Q: The target is the DinB-like domain-containing protein from a Phycisphaerales bacterium, with this sequence: MSPSTIPTPSEYRARPVDRLIPAYRSGVEQIDRRVLQLDAKQADTFFLPEASVGRWSCRVLLGHVADAELAYSHRMRRIAAEEHPVLASWDENAFVDAGLYARQPVAGSVALVHTLRLWTGEWLETLPPSAWERSALHPEFGSLTLHDVLATAVWHIEHHARFLALKLDRLLGPSA

The starting minibinder is: MLTPSEEAQLVRFYRASFSKNPEKVALFREFLASPEFRELLAAIRRAGGSLEIHVEDISSFFSRWRRERRRR

Folding the sequences together gives this model.
């Protein structure tokens, strides 16, 4: 079942903060719980392009989501605290190719995302309206506001959660 | 082969999700014209559906293609 259009981060940047914060805080709930049932062989299965579910194994995908959450949380905090910080990019494919996730427990990756979103989400609720217009420089995207980074974090987990569910359907059969 | 509309769609998604850097975008267009992408595209086409559901995989292959190209 393919959507006719896959949302981009730009779509999420149009959403107001009062909708983005609740979506951010609840986003970990979109991680399909079946991923916790996988044995090691299933968790480490990569997919062919023909499968149309993304090539990364579930372990790699969840490791990527955890690293991305770490980056988003830190970026948002730097933007709130520093004057026009210069953000670092990171090469997600280099992380995968270096084998960083090969022995990373899936449950640990999910727990990290949950913990970071709980901690960061409570803090986001405390921010004054002026905080949301503060900006940073990203080497790949140019000027980004705190609002832009939050929107991207919301998009990112929703995006990968859809692909995770497709991977799990292929490994375990569709949810009944 | 990609249609012009399909190419524009992939480039738009790449710019939205990965990089707006003009040099990287130009290299991405070059990758989409490469023999390596032609093989990937054939596999994607057998799967059906829209090309945009494969953009993460396409970006991953592009990243690897860039690294291999520099070493040769």
């Amino acid at each position: 079942m393919s959507p006719s259009t896959i949302p981009t981060p730009s779509e999420y940047r149009a959403r107001p903060v009062d909708r983005l914060i609740p979506a951010y805080r609840s986003g970990v709930e979109q991680i399909d719980r079946r991923v916790l049932q996988l044995d090691a062989k299933q968790a480490d299965t990569f997919f062919l392009p023909e499968a149309s579910v993304g090539r990364w194994s579930c372990r790699v995908l969840l490791g990527h989501v955890a690293d991305a959450e770490l980056a988003y949380s830190h970026r948002m905090r730097r933007i709130a605290a520093e004057e026009h910080p210069v953000l670092a990019s990171w090469d997600e494919n280099a992380f995968v190719d270096a084998g960083l996730y090969a022995r990373q427990p899936v449950a640990g990756s999910v727990a990290l995302v949950h913990t970071l979103r709980l901690w960061t989400g409570e803090w986001l609720e405390t921010l004054p309206p002026s905080a949301w217009e503060r900006s940073a420089l990203h080497p790949e995207f140019g000027s980004l506001t705190l609002h832009d980074v939050l929107a991207t974090a919301v998009w990112h987990i929703e995006h990968h959660a859809r692909f995770l569910a497709l991977k799990l359907d292929r490994l375990l059969g569709p949810s009944a | 082969m990609l249609t012009p509309s399909e190419e524009a769609q992939l480039v738009r998604f790449y710019r939205a999700s990965f990089s707006k850097n003009p040099e990287k975008v130009a290299l991405f267009r070059e990758f989409l014209a490469s023999p390596e992408f032609r093989e990937l595209l054939a596999a994607i086409r057998r799967a059906g559906g829209s090309l945009e559901i494969h953009v993460e995989d396409i970006s991953s292959f592009f990243s690897r293609w860039r690294r291999e190209r520099r070493r040769r």

A: All structures and outcomes here are computed predictions, not experimental measurements.

Q: What does Ser63Asp do in the binder's fourth helix?

A: The mutant is predicted to bind worse. Ser63 rests against target Asn93, whereas the aspartate version cannot be placed reliably. Repulsion from nearby target Asp91 is a plausible cause.

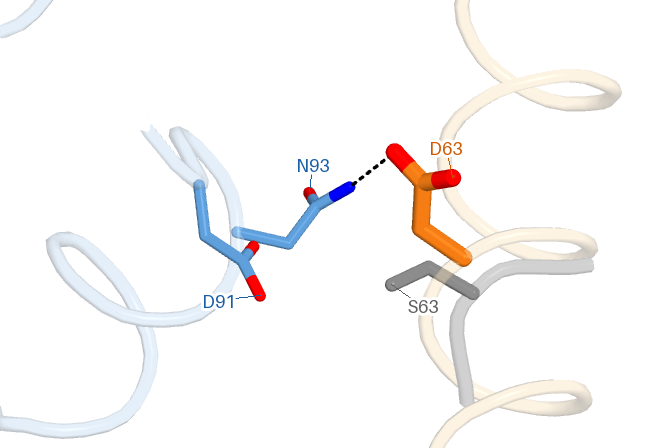
Ser63Asp near target Asp91 and Asn93, with the old side chain gray, the new one orange and target residues blue. The close-ups each come from a single predicted structure, whose polar contacts are dashed; some don't hold up in repeat predictions, and the text doesn't count them.

Q: What about Lys20Phe, in the loop after the first helix?

A: Computed binding goes down sharply. Lys20 lies against target Phe141 and forms a backbone-to-backbone hydrogen bond with target Glu140. The mutant has no dependable binding position. Phenylalanine could in principle keep that bond, so its rigid ring may fit poorly where a flexible chain sat.

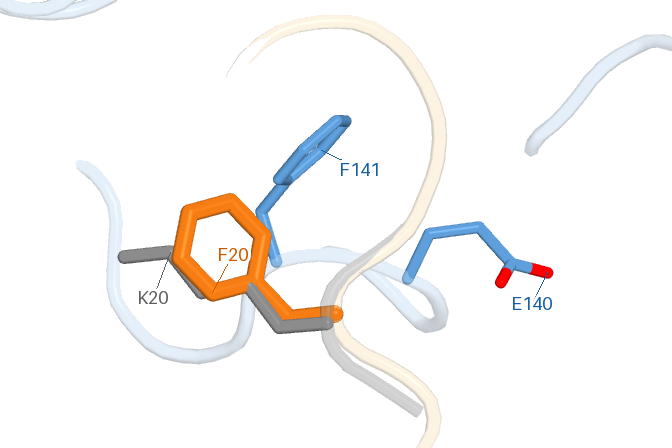
Lys20Phe, overlaid on the earlier design's pose, with target Glu140 and Phe141.

Q: And Gly49Glu, between the third and fourth helices?

A: It is far inferior by the score. Gly49 has no consistent contact with the target, yet the mutant's placement becomes uncertain. The loop may need glycine's backbone freedom, or the new acid may repel target Glu50.

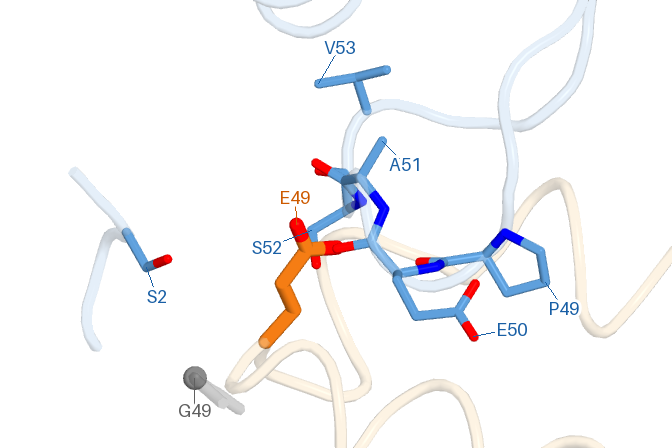
Gly49Glu, overlaid on the earlier design's pose, near target Pro49, Glu50 and Ser52.

Q: How do Ser19Pro in the first loop, Lys24Leu in the second helix and Arg67Ala in the fourth fare together?

A: The mutant is predicted to bind much worse. Ser19 hydrogen-bonds to target Glu140, Lys24 forms a salt bridge with the same residue, and Arg67 forms one with target Asp97. None of the new side chains can do those jobs, and no clear complex emerges. The loss cannot be assigned to any one replacement.

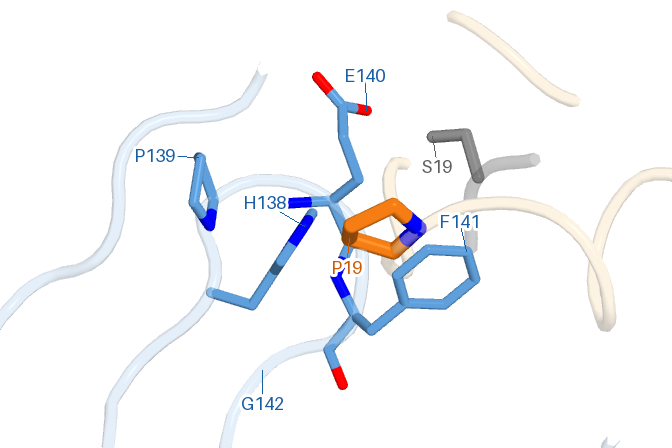
Ser19Pro, overlaid on the earlier design's pose, beside target Pro139, Glu140 and Phe141.

Q: What happens with Ile53Val in the fourth helix?

A: Computed binding is about unchanged. Isoleucine touches target Ile6, while the shorter valine touches target Ser52. Binder Phe13 gains contact with target Trp155 and His159, and binder Phe61 loses target Arg55. These shifts seem to balance, and the starting design remains the current lead.

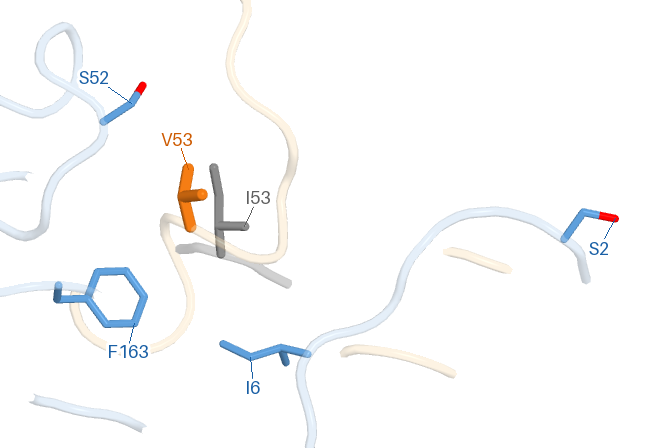
Ile53Val with target Ile6, Ser52 and Phe163.

Q: What comes of combining Gln9Glu, Ala47Gly and Arg67Lys, in the first, third and fourth helices?

A: This mutant is far superior by the score and becomes the current lead, with all three kept. Glu9 reaches target Pro3, where glutamine had no regular partner. Ala47 leaned on target Glu50, while glycine only grazes Glu50 and Ser52. Position 67 keeps a positive charge, with its salt bridge moving from target Asp97 to Asp91. Binder Phe13 also gains target Ile6, and binder Ile53 gains target Phe163. That added nonpolar contact may help, but no single replacement can be credited.

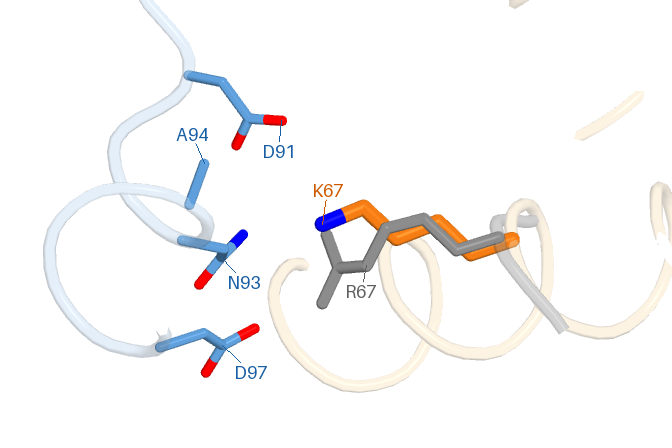
Arg67Lys with target Asp91, Asn93 and Asp97.

Q: What about Phe13Leu in the first helix, along with Ser19Asp and Ile53Val?

A: Computed binding falls steeply, and the binder's position is left unresolved. In the current lead, Phe13 spans target Ile6, Thr8, Trp155 and His159, a patch that leucine may cover less well. Asp19 would put an acid where serine hydrogen-bonds to target Glu140. Ile53 touches target Ser52 and Phe163, but valine was tolerated there earlier, so the other two are likelier causes.

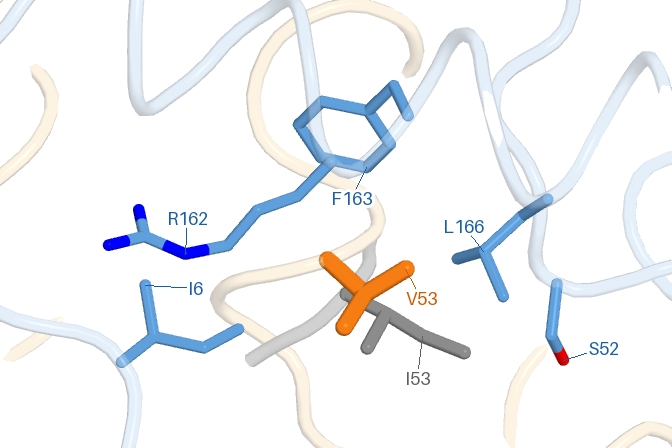
Ile53Val with target Ile6, Ser52 and Phe163.

Q: How does Glu56Arg, in the fourth helix, compare?

A: It is predicted to bind far worse. Glu56 hydrogen-bonds to target His159 and lies against His160. Although arginine might seem a better neighbor for nearby target Glu92, the mutant finds no convincing placement. Its length or positive charge may not suit the site, and it cannot accept a hydrogen bond as glutamate can.

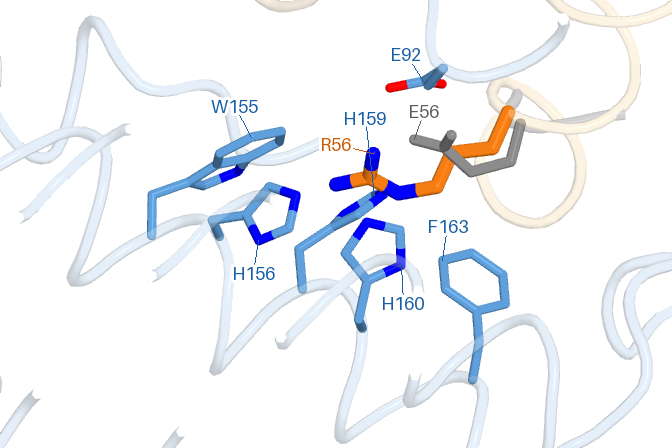
Glu56Arg, overlaid on the earlier design's pose, with target Glu92, His159 and His160.

Q: What does Ala16Asp do in the first helix?

A: Computed binding goes up, and Asp16 joins the current lead. Alanine simply touches target Thr8. Aspartate keeps that contact and hydrogen-bonds to both Thr8 and Ser10 of the target. A short carboxylate is a good acceptor for such hydroxyl groups, which probably outweighs lost contacts such as binder Glu9 with target Pro3.

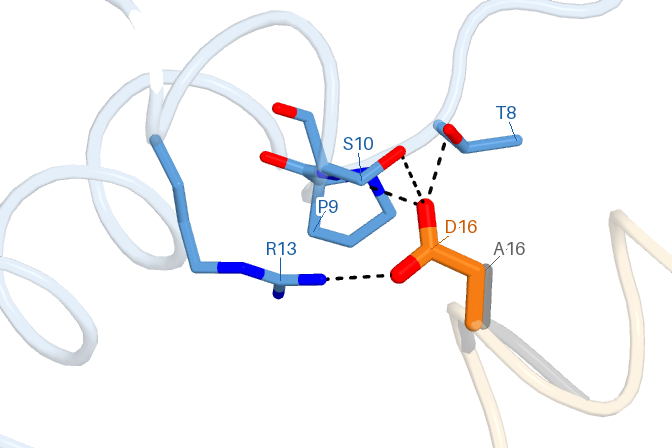
Ala16Asp with target Thr8, Pro9 and Ser10.

Q: And Glu56Gln?

A: It is about level by the score, so glutamate stays. In the current lead, Glu56 hydrogen-bonds to the backbone of target Arg55 and Trp56 and forms a salt bridge with target Lys167. Glutamine instead hydrogen-bonds to target Glu92 and touches His160. Taken with the arginine mutant, this suggests that a polar group of about this size matters more than a negative charge.

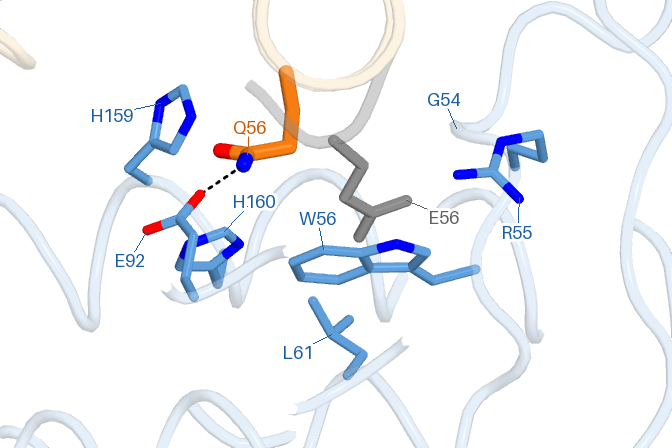
Glu56Gln with target Arg55, Trp56, Glu92 and His160.

Q: What is the effect of Arg46Leu in the third helix?

A: The mutant is predicted to bind much worse. Arg46 forms a salt bridge with target Glu50, which leucine hardly reaches. Binder Lys67 also loses its salt bridge, now with target Asp97, and binder Ala43 and Val55 lose target Pro49 and Trp155, respectively. A nonpolar side chain beside this acid seems to unsettle the wider interface.

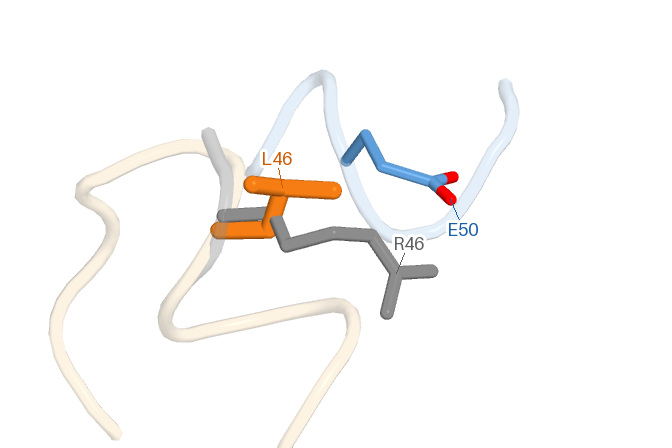
Arg46Leu with target Glu50.

Q: How about His54Phe in the fourth helix?

A: It is superior by the score, and the current lead takes on Phe54. Histidine touches target Val53, Gly54 and Phe163, while phenylalanine has no lasting target partner, so its own contacts do not explain the gain. The effect may be indirect: binder Ile44 gains a backbone hydrogen bond with target Ser52, and binder Ile53 regains target Ser52 and Phe163, though some other contacts disappear.

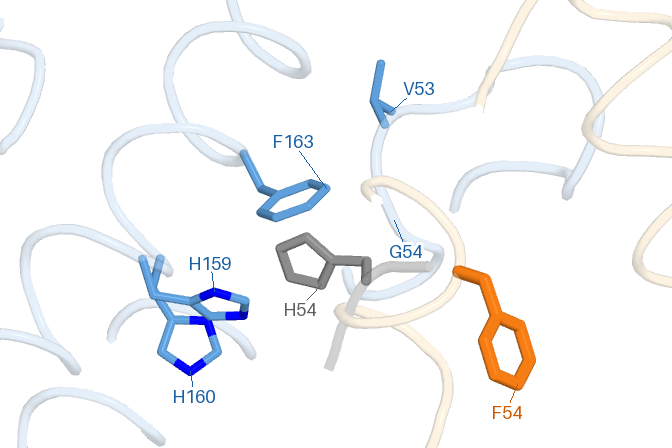
His54Phe with target Val53, Gly54 and Phe163.

Q: What does Ser19Phe do in the first loop?

A: Computed binding drops a long way. Phenylalanine still touches target Glu140 but cannot make serine's hydrogen bond to it. This single replacement suggests that the site wants a small hydrogen-bond donor, which also fits the earlier mutants containing proline or aspartate here.

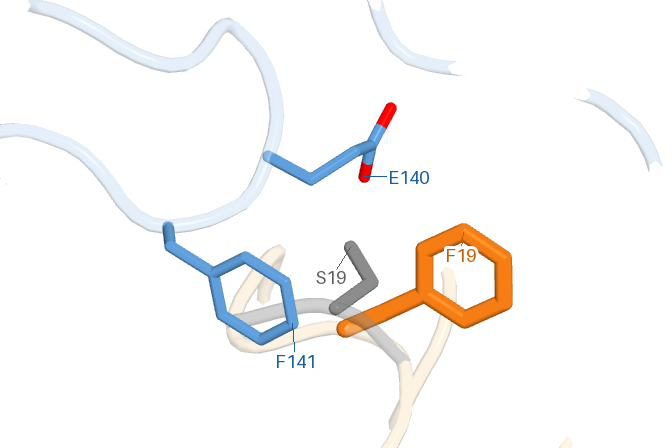
Ser19Phe with target Glu140 and Phe141.

Q: And Gly47His, in the third helix?

A: The mutant is predicted to bind about as well, and Gly47 stays. Histidine settles against target Glu50, which glycine only brushes. Binder Ser60 gains a hydrogen bond to target Arg55, but binder Ile44 loses target Pro49 and Ser52, and Arg46 loses its salt bridge to target Glu50. That bridge alone therefore may not account for the cost of Arg46Leu.

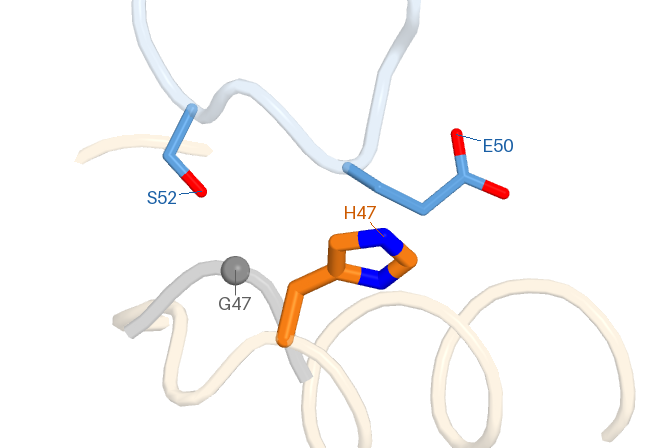
Gly47His with target Glu50 and Ser52.

Q: What happens with Ile53Asn?

A: It is predicted to bind better, and Asn53 enters the current lead. Isoleucine lies against target Ser52 and Phe163. Asparagine stays beside Ser52 and hydrogen-bonds to its backbone, while binder Val55 takes over the contact with target Phe163. The amide probably helps by supplying a bond that neither isoleucine nor valine side chains can make.

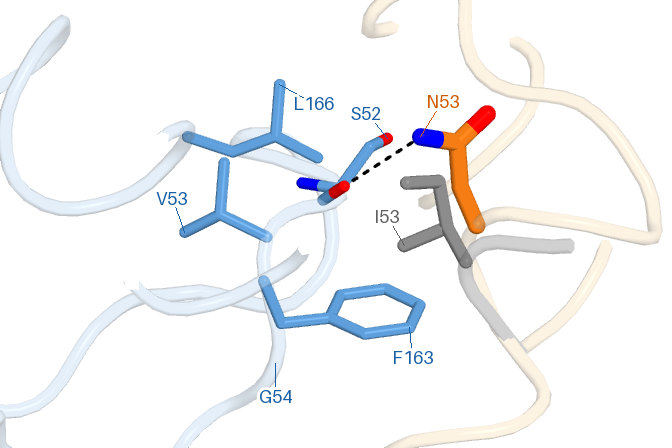
Ile53Asn with target Ser52, Val53 and Phe163.

Q: What about Arg12Tyr in the first helix, together with Lys20Arg and the third helix's Ile44Val?

A: Computed binding hardly moves, and none is kept. Arg12 hydrogen-bonds to target Ser4, Thr8 and the Ile6 backbone and forms a salt bridge with Glu11, whereas tyrosine only touches Thr8. Arg20 preserves lysine's contacts and adds a hydrogen bond to the backbone of target Phe141, though it sits near the positive target Arg13. Val44 retains isoleucine's contacts with target Pro49 and Ser52. Gains and losses may cancel, but their separate effects are unknown.

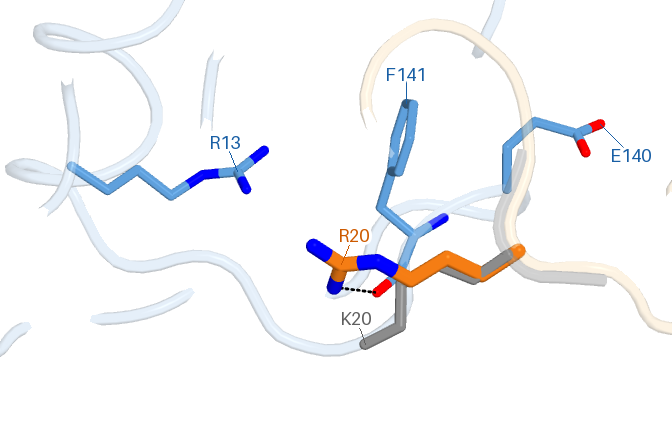
Lys20Arg with target Arg13, Glu140 and Phe141.

Q: How does Ser63Gln fare?

A: It ties roughly with the current lead by the score and is not adopted. Glutamine keeps serine's contact with target Asn93 and adds a hydrogen bond to target Asp91, without a clear benefit. Since this larger neutral residue is tolerated, aspartate's trouble was probably charge rather than size.

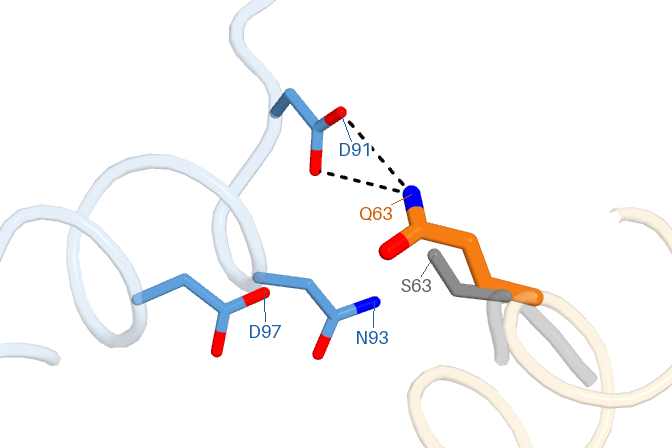
Ser63Gln with target Asp91, Asn93 and Asp97.

Q: And Arg15Met, in the first helix?

A: Computed binding stays about the same, so Arg15 remains. Both side chains merely skim target Phe141, suggesting a peripheral position. Elsewhere, binder Asn53 gains a hydrogen bond to target Arg162, while binder Ser59 loses one to target Glu92 and binder Arg46 loses its salt bridge.

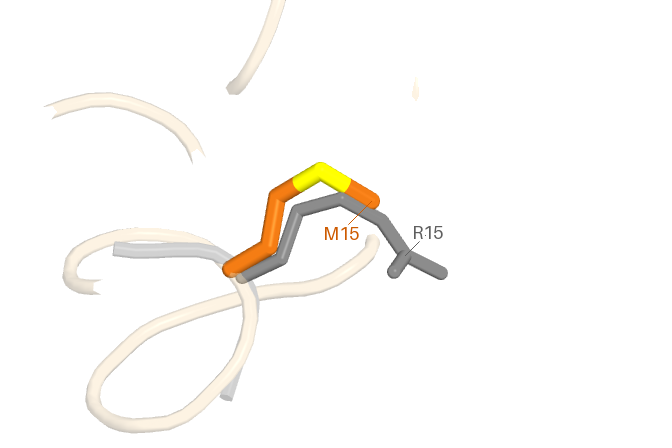
Arg15Met, with no target residue close enough to be drawn.

Q: Which design is best overall?

A: The one carrying Gln9Glu, Ala16Asp, Ala47Gly, Ile53Asn, His54Phe and Arg67Lys. It is predicted to bind far better than the starting design, and its interface is modelled with confidence.

Its sequence is: MLTPSEEAELVRFYRDSFSKNPEKVALFREFLASPEFRELLAAIRRGGGSLENFVEDISSFFSRWRKERRRR

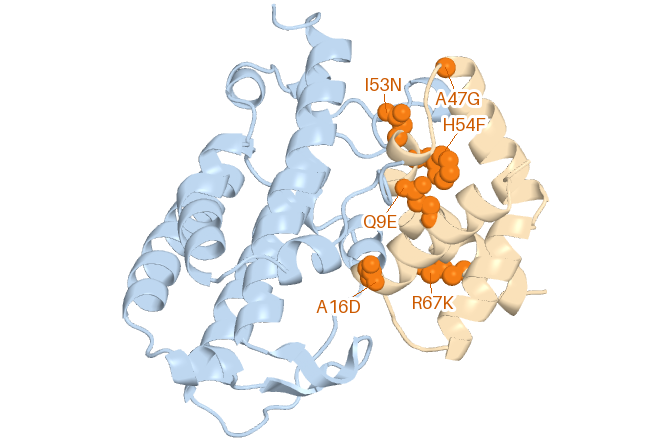
The whole final complex, with the target pale blue, the binder pale orange and side chains that differ from the start as orange spheres.

Q: What does this target want from a binder?

A: Along the target's N-terminal stretch, the predictions favor hydrogen-bonding side chains, most clearly binder Asp16 at target Thr8 and Ser10. Binder Glu9 and Arg12 also bond to this stretch, though neither was changed alone. Nonpolar contact comes from binder Phe13 against target Ile6 and Trp155, and binder Val55 against target Ile6 and Phe163.

Around target Glu140 and Phe141, they favor a small donor at binder position 19 and a long, flexible basic residue at 20, with binder Lys24 supplying a salt bridge. Binder Arg46 suits target Glu50, and binder Lys67 suits target Asp91 or Asp97. Binder position 53 prefers an amide that reaches the backbone of target Ser52, 56 takes glutamate or glutamine, and 54 does better with phenylalanine than histidine, apparently indirectly.

The predictions disfavor phenylalanine at binder positions 19 and 20, leucine at 46, arginine at 56, and acids at 49 and 63, where the target already has negative charges nearby.